Shaping a nanobody against an Acidobacteriota aspartyl protease

An aspartate in an Asp-Thr-Gly motif, the hallmark of aspartyl proteases, marks the site on this target, an aspartyl protease from an Acidobacteriota bacterium. All structures and binding effects here come from computation rather than experiment.

Target sequence: MGLFKSKLAVWNPASPARVEELELLVDTGASYSWFLRQRIEALGIRPTGRMQFRTIDGRVLEREVAPVFVRSDGHVGGDTIVVAESGDAEVLGAHTVESLGLAADPVQKKLIPTVGMALTGMIKD

Starting nanobody: QVKLEESGGGLVQAGGSLRLSCAASGRTFSTYDMGWFRQTPGKERELVAAILAIDGSTHYADSVKGRFTISRDNAKSTVYLQMNSLKPEDTAVYYCAAQRLAYPSDYWGPGTQVTVSS

Folding the sequences together gives this model.
Amino acid sequence: MGLFKSKLAVWNPASPARVEELELLVDTGASYSWFLRQRIEALGIRPTGRMQFRTIDGRVLEREVAPVFVRSDGHVGGDTIVVAESGDAEVLGAHTVESLGLAADPVQKKLIPTVGMALTGMIKD
Amino acid sequence: QVKLEESGGGLVQAGGSLRLSCAASGRTFSTYDMGWFRQTPGKERELVAAILAIDGSTHYADSVKGRFTISRDNAKSTVYLQMNSLKPEDTAVYYCAAQRLAYPSDYWGPGTQVTVSS
Repeated sequence: MGLFKSKLAVWNPASPARVEELELLVDTGASYSWFLRQRIEALGIRPTGRMQFRTIDGRVLEREVAPVFVRSDGHVGGDTIVVAESGDAEVLGAHTVESLGLAADPVQKKLIPTVGMALTGMIKD
Repeated sequence: QVKLEESGGGLVQAGGSLRLSCAASGRTFSTYDMGWFRQTPGKERELVAAILAIDGSTHYADSVKGRFTISRDNAKSTVYLQMNSLKPEDTAVYYCAAQRLAYPSDYWGPGTQVTVSS
């Protein structure tokens, strides 16, 4: 649980000079991040593979996957994300948050460093 | 995340009708694909009807086409199953389910019993 919006810088690993800032819903209930196709295309990112999903009515759909680099609050990460089509959720998921070295804090409604959470309890004593 | 709770089940005579409701709590109900499933003891859960979020299109099991209608009311965060011309073989526990492809697991309600007497 960690539904809140957060700012994220995103860029193409092959073309790092162009960086776009996005505001995305953080939801670590989603394993993979889903970025809309138009964002992936604007960054010149080429999909590198496909992933299969089963819909509620039993059909199998495919979605493309693509590599991104990301930055949040000075923390840099990288992940393979699912290219979202019209009607799909757009979400920052658990894999990408972990790649940043961050965790979702549902109380503060923000991303925080995972090392900071562990050390905070120890340091106070 | 979404929590689901079904209602409207009960005992009905063959040829009768029931309307099941599934109340959802949580944000973004309108973005979920919704479905009704049913299960009899000893058998696997089967799809009865589905309604997709993107365009409202519906899908039905062959055994219920023409008799059952799925609908949704996004303002009330509720999905319905109107069941007409009920048969004894429709007797089952009916489950509401919600899905978005970004999430690894579907969300399920606890189920409501429908019993059709001959």

Numbering runs sequentially along each chain, and every swap is in the binder. At the start, the binder's CDR3 loop reaches target Asp27, Trp34, Ala89 and the stretch from Phe53 to Ile56. Its other loops and framework gather mainly around target Ile56 and Asp57. Each candidate is built on and compared with the current lead, the best design so far.

What does L52F do in CDR2?

Prediction: L52F is predicted to stabilize the complex. Leucine only grazes target Ile56 and Arg59, whereas phenylalanine rests against Ile56 and Asp57, probably because its broad ring covers that loop better. Binder Leu101 also gains contact with target Leu61. This candidate becomes the current lead.

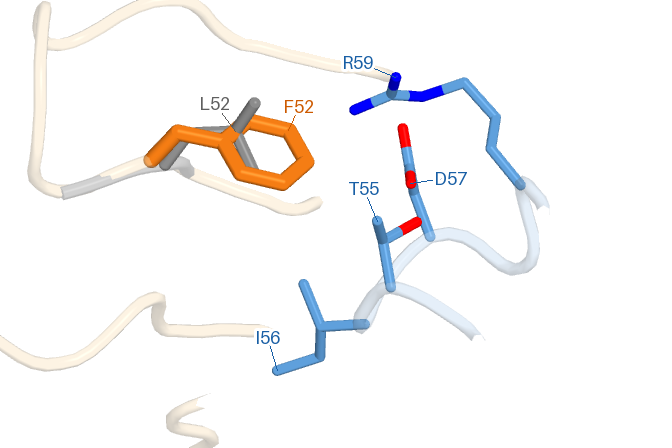
L52F, with the old side chain gray, the new one orange, and target Thr55, Ile56, Asp57 and Arg59 blue. The close-ups each come from a single predicted structure, whose polar contacts are dashed; the description keeps to bonds found in a majority of the models.

How does T31S+D33S+D106F fare, spanning CDR1 and CDR3?

Prediction: This candidate is far less likely to bind, by the model, and has no reliable placement. Binder Thr31 and Asp106 have no steady target contact, and Asp33 only brushes target Ile56, so the contacts do not explain the loss.

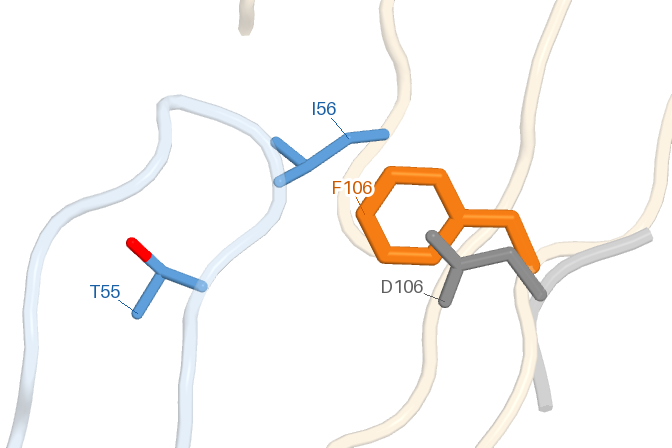
D106F, shown with target Thr55 and Ile56.

What about D33S alone, in CDR1?

Prediction: D33S is predicted to be damaging, though less so than the triple swap. Aspartate and serine both just skim target Ile56, leaving the cause unclear.

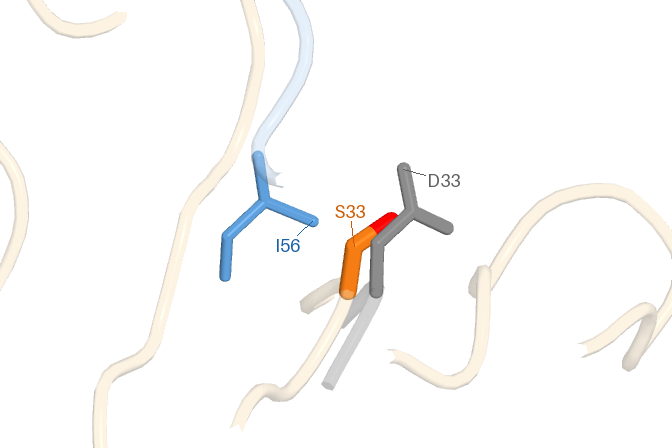
D33S beside target Ile56.

What follows from Q99Y+R100V+P104S in CDR3?

Prediction: The trio is predicted to destabilize the complex. Binder Gln99 hydrogen-bonds to the backbone of target Arg54 and Ile56, while tyrosine keeps only the Arg54 bond. Valine loosens the contact with target Ala89, position 104 stays marginal, and binder His59 loses its hydrogen bond to target Asp57. The missing bonds may matter, but no swap is isolated.

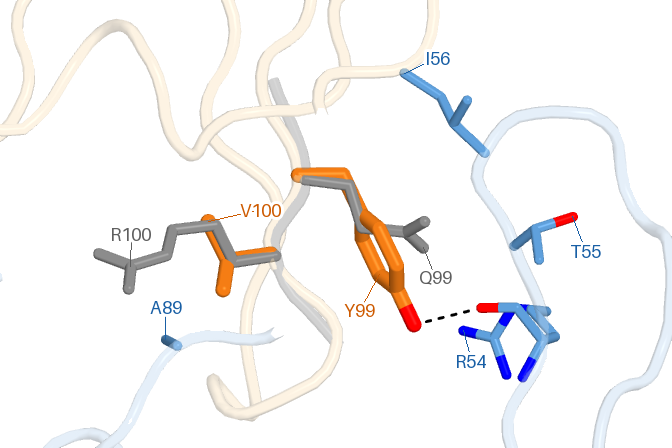
Q99Y+R100V with target Arg54, Thr55, Ile56 and Ala89.

How does the complex respond to L101W in CDR3?

Prediction: L101W is predicted to be severely damaging. Leucine nestles against target Trp34, Phe53 and Leu61, but with tryptophan no dependable arrangement emerges. This hydrophobic patch probably lacks room for the double ring.

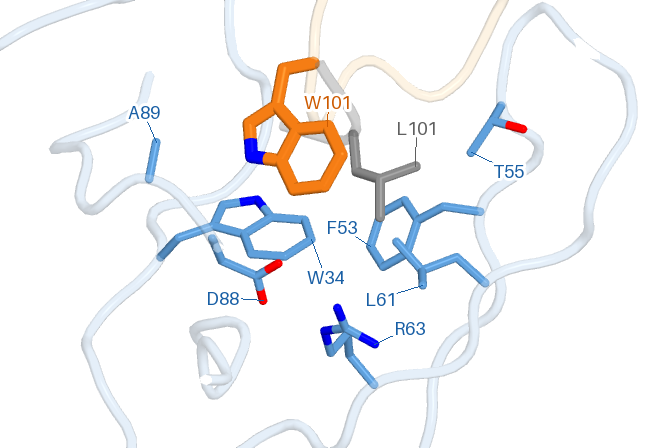
L101W among target Trp34, Phe53, Thr55 and Leu61.

Where does Y103L, also in CDR3, leave the design?

Prediction: With Y103L it is less likely to bind, by the model. Tyrosine hydrogen-bonds to target Asp27 and lies along Gly29 and Ala30. Leucine keeps only Ala30, and its lack of a hydroxyl for the carboxylate plausibly contributes to the cost. Binder Pro104 picks up target Gly29, while binder Arg100 lets go of target Ala89.

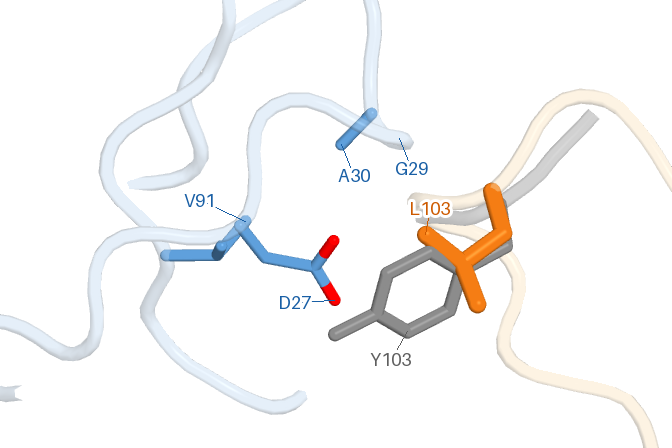
Y103L with target Asp27, Gly29, Ala30 and Val91.

What is the effect of A102P in CDR3?

Prediction: A102P is predicted to destabilize the complex greatly. Alanine sits against target Trp34, and the proline version cannot be placed with confidence. Proline restricts the backbone and removes its amide hydrogen, which may distort the loop.

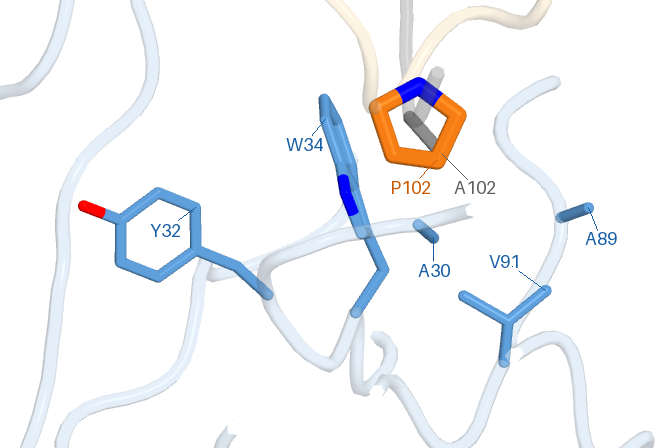
A102P near target Ala30, Trp34, Ala89 and Val91.

How does F52S+H59F+Y103R play out across CDR2 and CDR3?

Prediction: The combination is predicted to be highly damaging, with no clear binding geometry. It removes the ring on target Ile56, the histidine bonded to target Asp57 and the tyrosine bonded to target Asp27. Arginine could in principle pair with aspartate, but its own effect cannot be separated here.

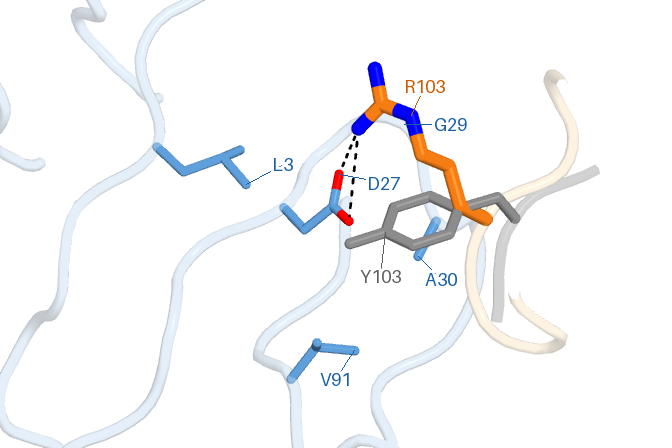
Y103R with target Leu3, Asp27, Gly29 and Ala30.

And H59Q+L101F+Y103K, in the same loops?

Prediction: By the model, this candidate is much less likely to bind. The side chains facing target Asp57, Trp34 and Asp27 all change at once, and no trustworthy structure shows which matters most.

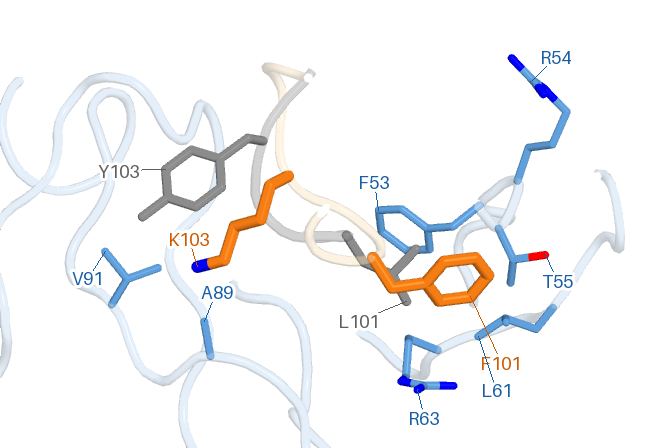
L101F+Y103K, laid onto the earlier design's pose, with target Phe53, Leu61, Ala89 and Val91.

What comes of M34N+R100Q+L101R in CDR1 and CDR3?

Prediction: These swaps are predicted to destabilize the complex sharply. In the current lead, Met34 grazes target Ile56, Arg100 meets target Ala89 and Leu101 covers the hydrophobic patch. The new contacts are uncertain, though putting a charge on that patch is one plausible cause.

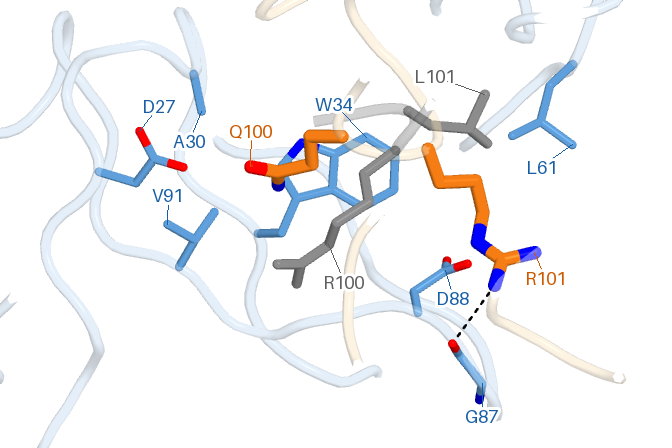
R100Q+L101R with target Asp27, Trp34, Leu61 and Asp88.

How does F52L+L101I+A102P compare, in CDR2 and CDR3?

Prediction: It is far less likely to bind, by the model, and finds no convincing position. It gives up the ring on target Ile56 and alters both residues on target Trp34. The proline, very costly alone, could suffice, so little is learned about isoleucine.

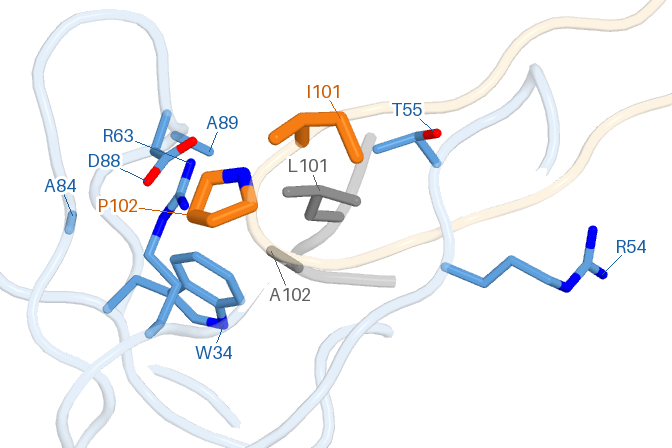
L101I+A102P, laid onto the earlier design's pose, with target Trp34, Thr55 and Ala89.

What happens with T28F+D33S+A102Q in CDR1 and CDR3?

Prediction: The set is predicted to be advantageous. Binder Phe28 reaches target Leu25, where threonine has no steady contact. Binder Gln102 stays against target Trp34 and adds a hydrogen bond to the Ala89 backbone, although binder Arg100 loses its contact there. Binder Ser33 still only skims target Ile56. Since D33S alone is unfavorable, the gain probably comes from the hydrophobic contact, the new bond or both. All three swaps enter the current lead.

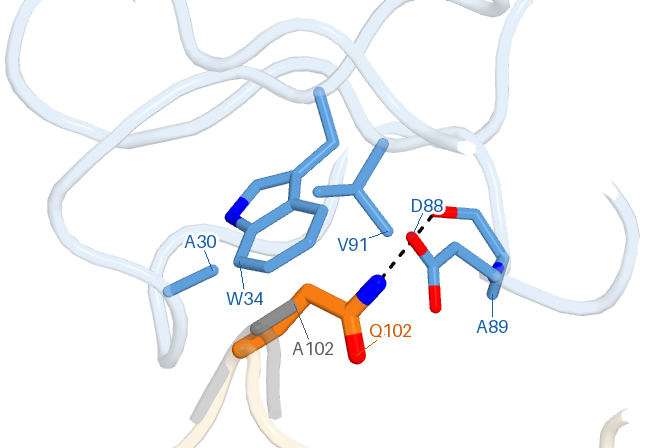
A102Q with target Ala30, Trp34, Ala89 and Val91.

What does Q99E do in CDR3?

Prediction: Q99E is predicted to destabilize the complex. Glutamate keeps the contacts with target Thr55 and Ile56 but loses the hydrogen bond to the Arg54 backbone. A likely reason is that glutamine's amide can donate a hydrogen to a backbone carbonyl, which a carboxylate cannot.

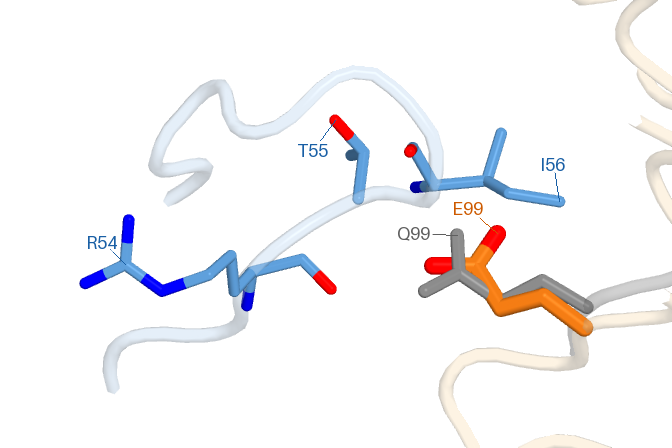
Q99E beside target Arg54, Thr55 and Ile56.

How does I54Q fare in CDR2?

Prediction: The I54Q candidate is more likely to bind, by the model, and becomes the current lead. Both side chains lie against target Gly87, so the contacts offer no explanation. A polar amide may simply suit this loop, with its flanking serine and aspartate.

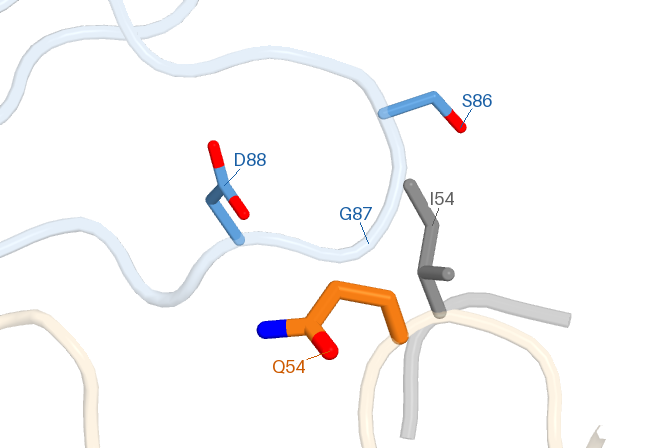
I54Q beside target Ser86, Gly87 and Asp88.

What about T31S alone, in CDR1?

Prediction: T31S is predicted to be tolerated, with about the same result. Threonine has no steady contact, and serine just brushes target Ala89. Binder Arg27 is no longer close to the like charge of target Lys109, but binder Gln54 loses target Gly87, changes that may cancel. The swap is not kept.

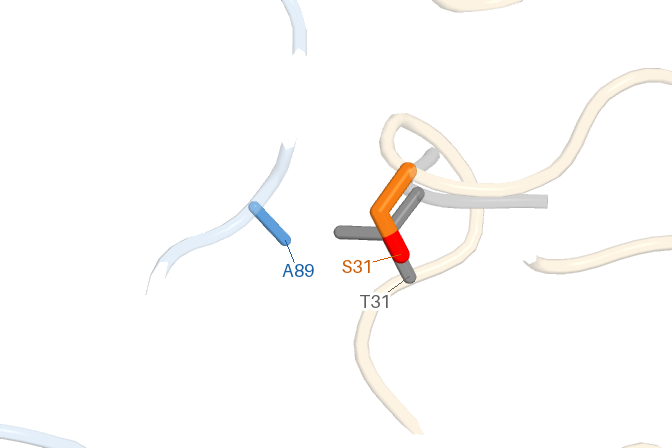
T31S near target Ala89.

Where does R27M+S33G+Y103H take the design, through CDR1 and CDR3?

Prediction: Together they are predicted to be severely damaging. Methionine loses arginine's hydrogen bond to the backbone of target Leu3, and binder His59 loses its bond to target Asp57. Glycine, like serine, hardly reaches target Ile56, but may loosen CDR1. Binder His103 preserves tyrosine's contacts, including the bond to target Asp27, and CDR3 even gains target Thr55 and Val91. Added contacts thus guarantee nothing, and no single swap can be blamed.

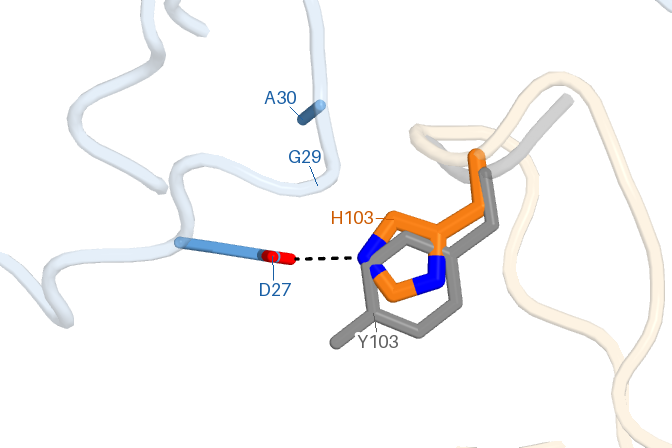
Y103H with target Asp27, Gly29 and Ala30.

What is the effect of Q102P in CDR3?

Prediction: Q102P is predicted to destabilize the complex greatly. It removes the glutamine that touches target Trp34 and bonds to Ala89, leaving no reliable placement. Because alanine is workable here without that bond, proline's backbone constraint is the likelier cause.

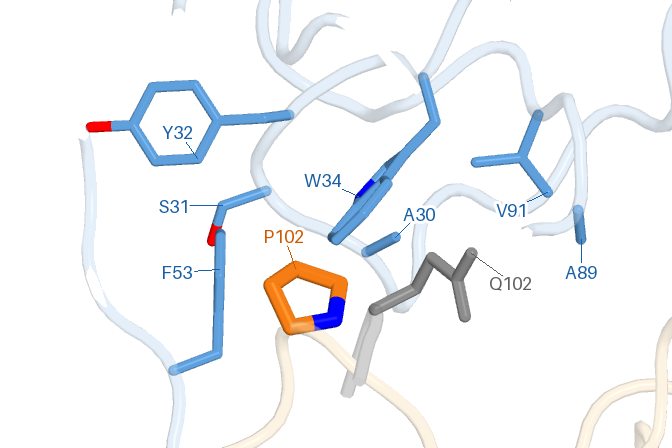
Q102P among target Ala30, Trp34, Phe53 and Ala89.

The best design overall carries T28F+D33S+L52F+I54Q+A102Q. By the model, it is far more likely to bind than the starting nanobody, and its interface is predicted with confidence.

Final nanobody: QVKLEESGGGLVQAGGSLRLSCAASGRFFSTYSMGWFRQTPGKERELVAAIFAQDGSTHYADSVKGRFTISRDNAKSTVYLQMNSLKPEDTAVYYCAAQRLQYPSDYWGPGTQVTVSS

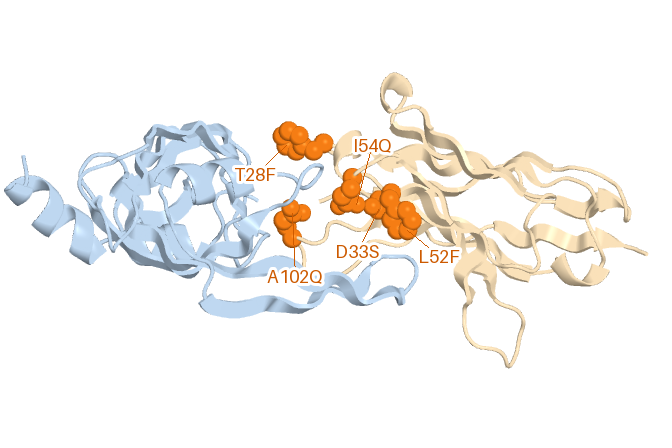
The whole final complex, with the target pale blue, the binder pale orange and side chains that differ from the start as orange spheres.

The predictions favor a binder anchored by CDR3. Position 99 suits glutamine, which bonds to the backbone of target Arg54 and Ile56. Position 101 suits leucine on target Trp34, Phe53 and Leu61, and position 103 suits tyrosine, bonded to target Asp27. In the final model, binder Arg100 forms a salt bridge with that same aspartate. Glutamine at 102, reaching the target's Ala89 backbone, and phenylalanine at 28, on target Leu3 and Leu25, are favored as part of a joint change.

Around target Ile56 and Asp57, the favored binder has an aromatic ring at 52 and keeps its hydrogen-bonding His59, supported by framework Phe37 and Leu47. Glutamine is preferred to isoleucine at 54. The predictions argue against proline at 102, tryptophan at 101, glutamate at 99 and leucine at 103, and against replacing several established contact residues at once.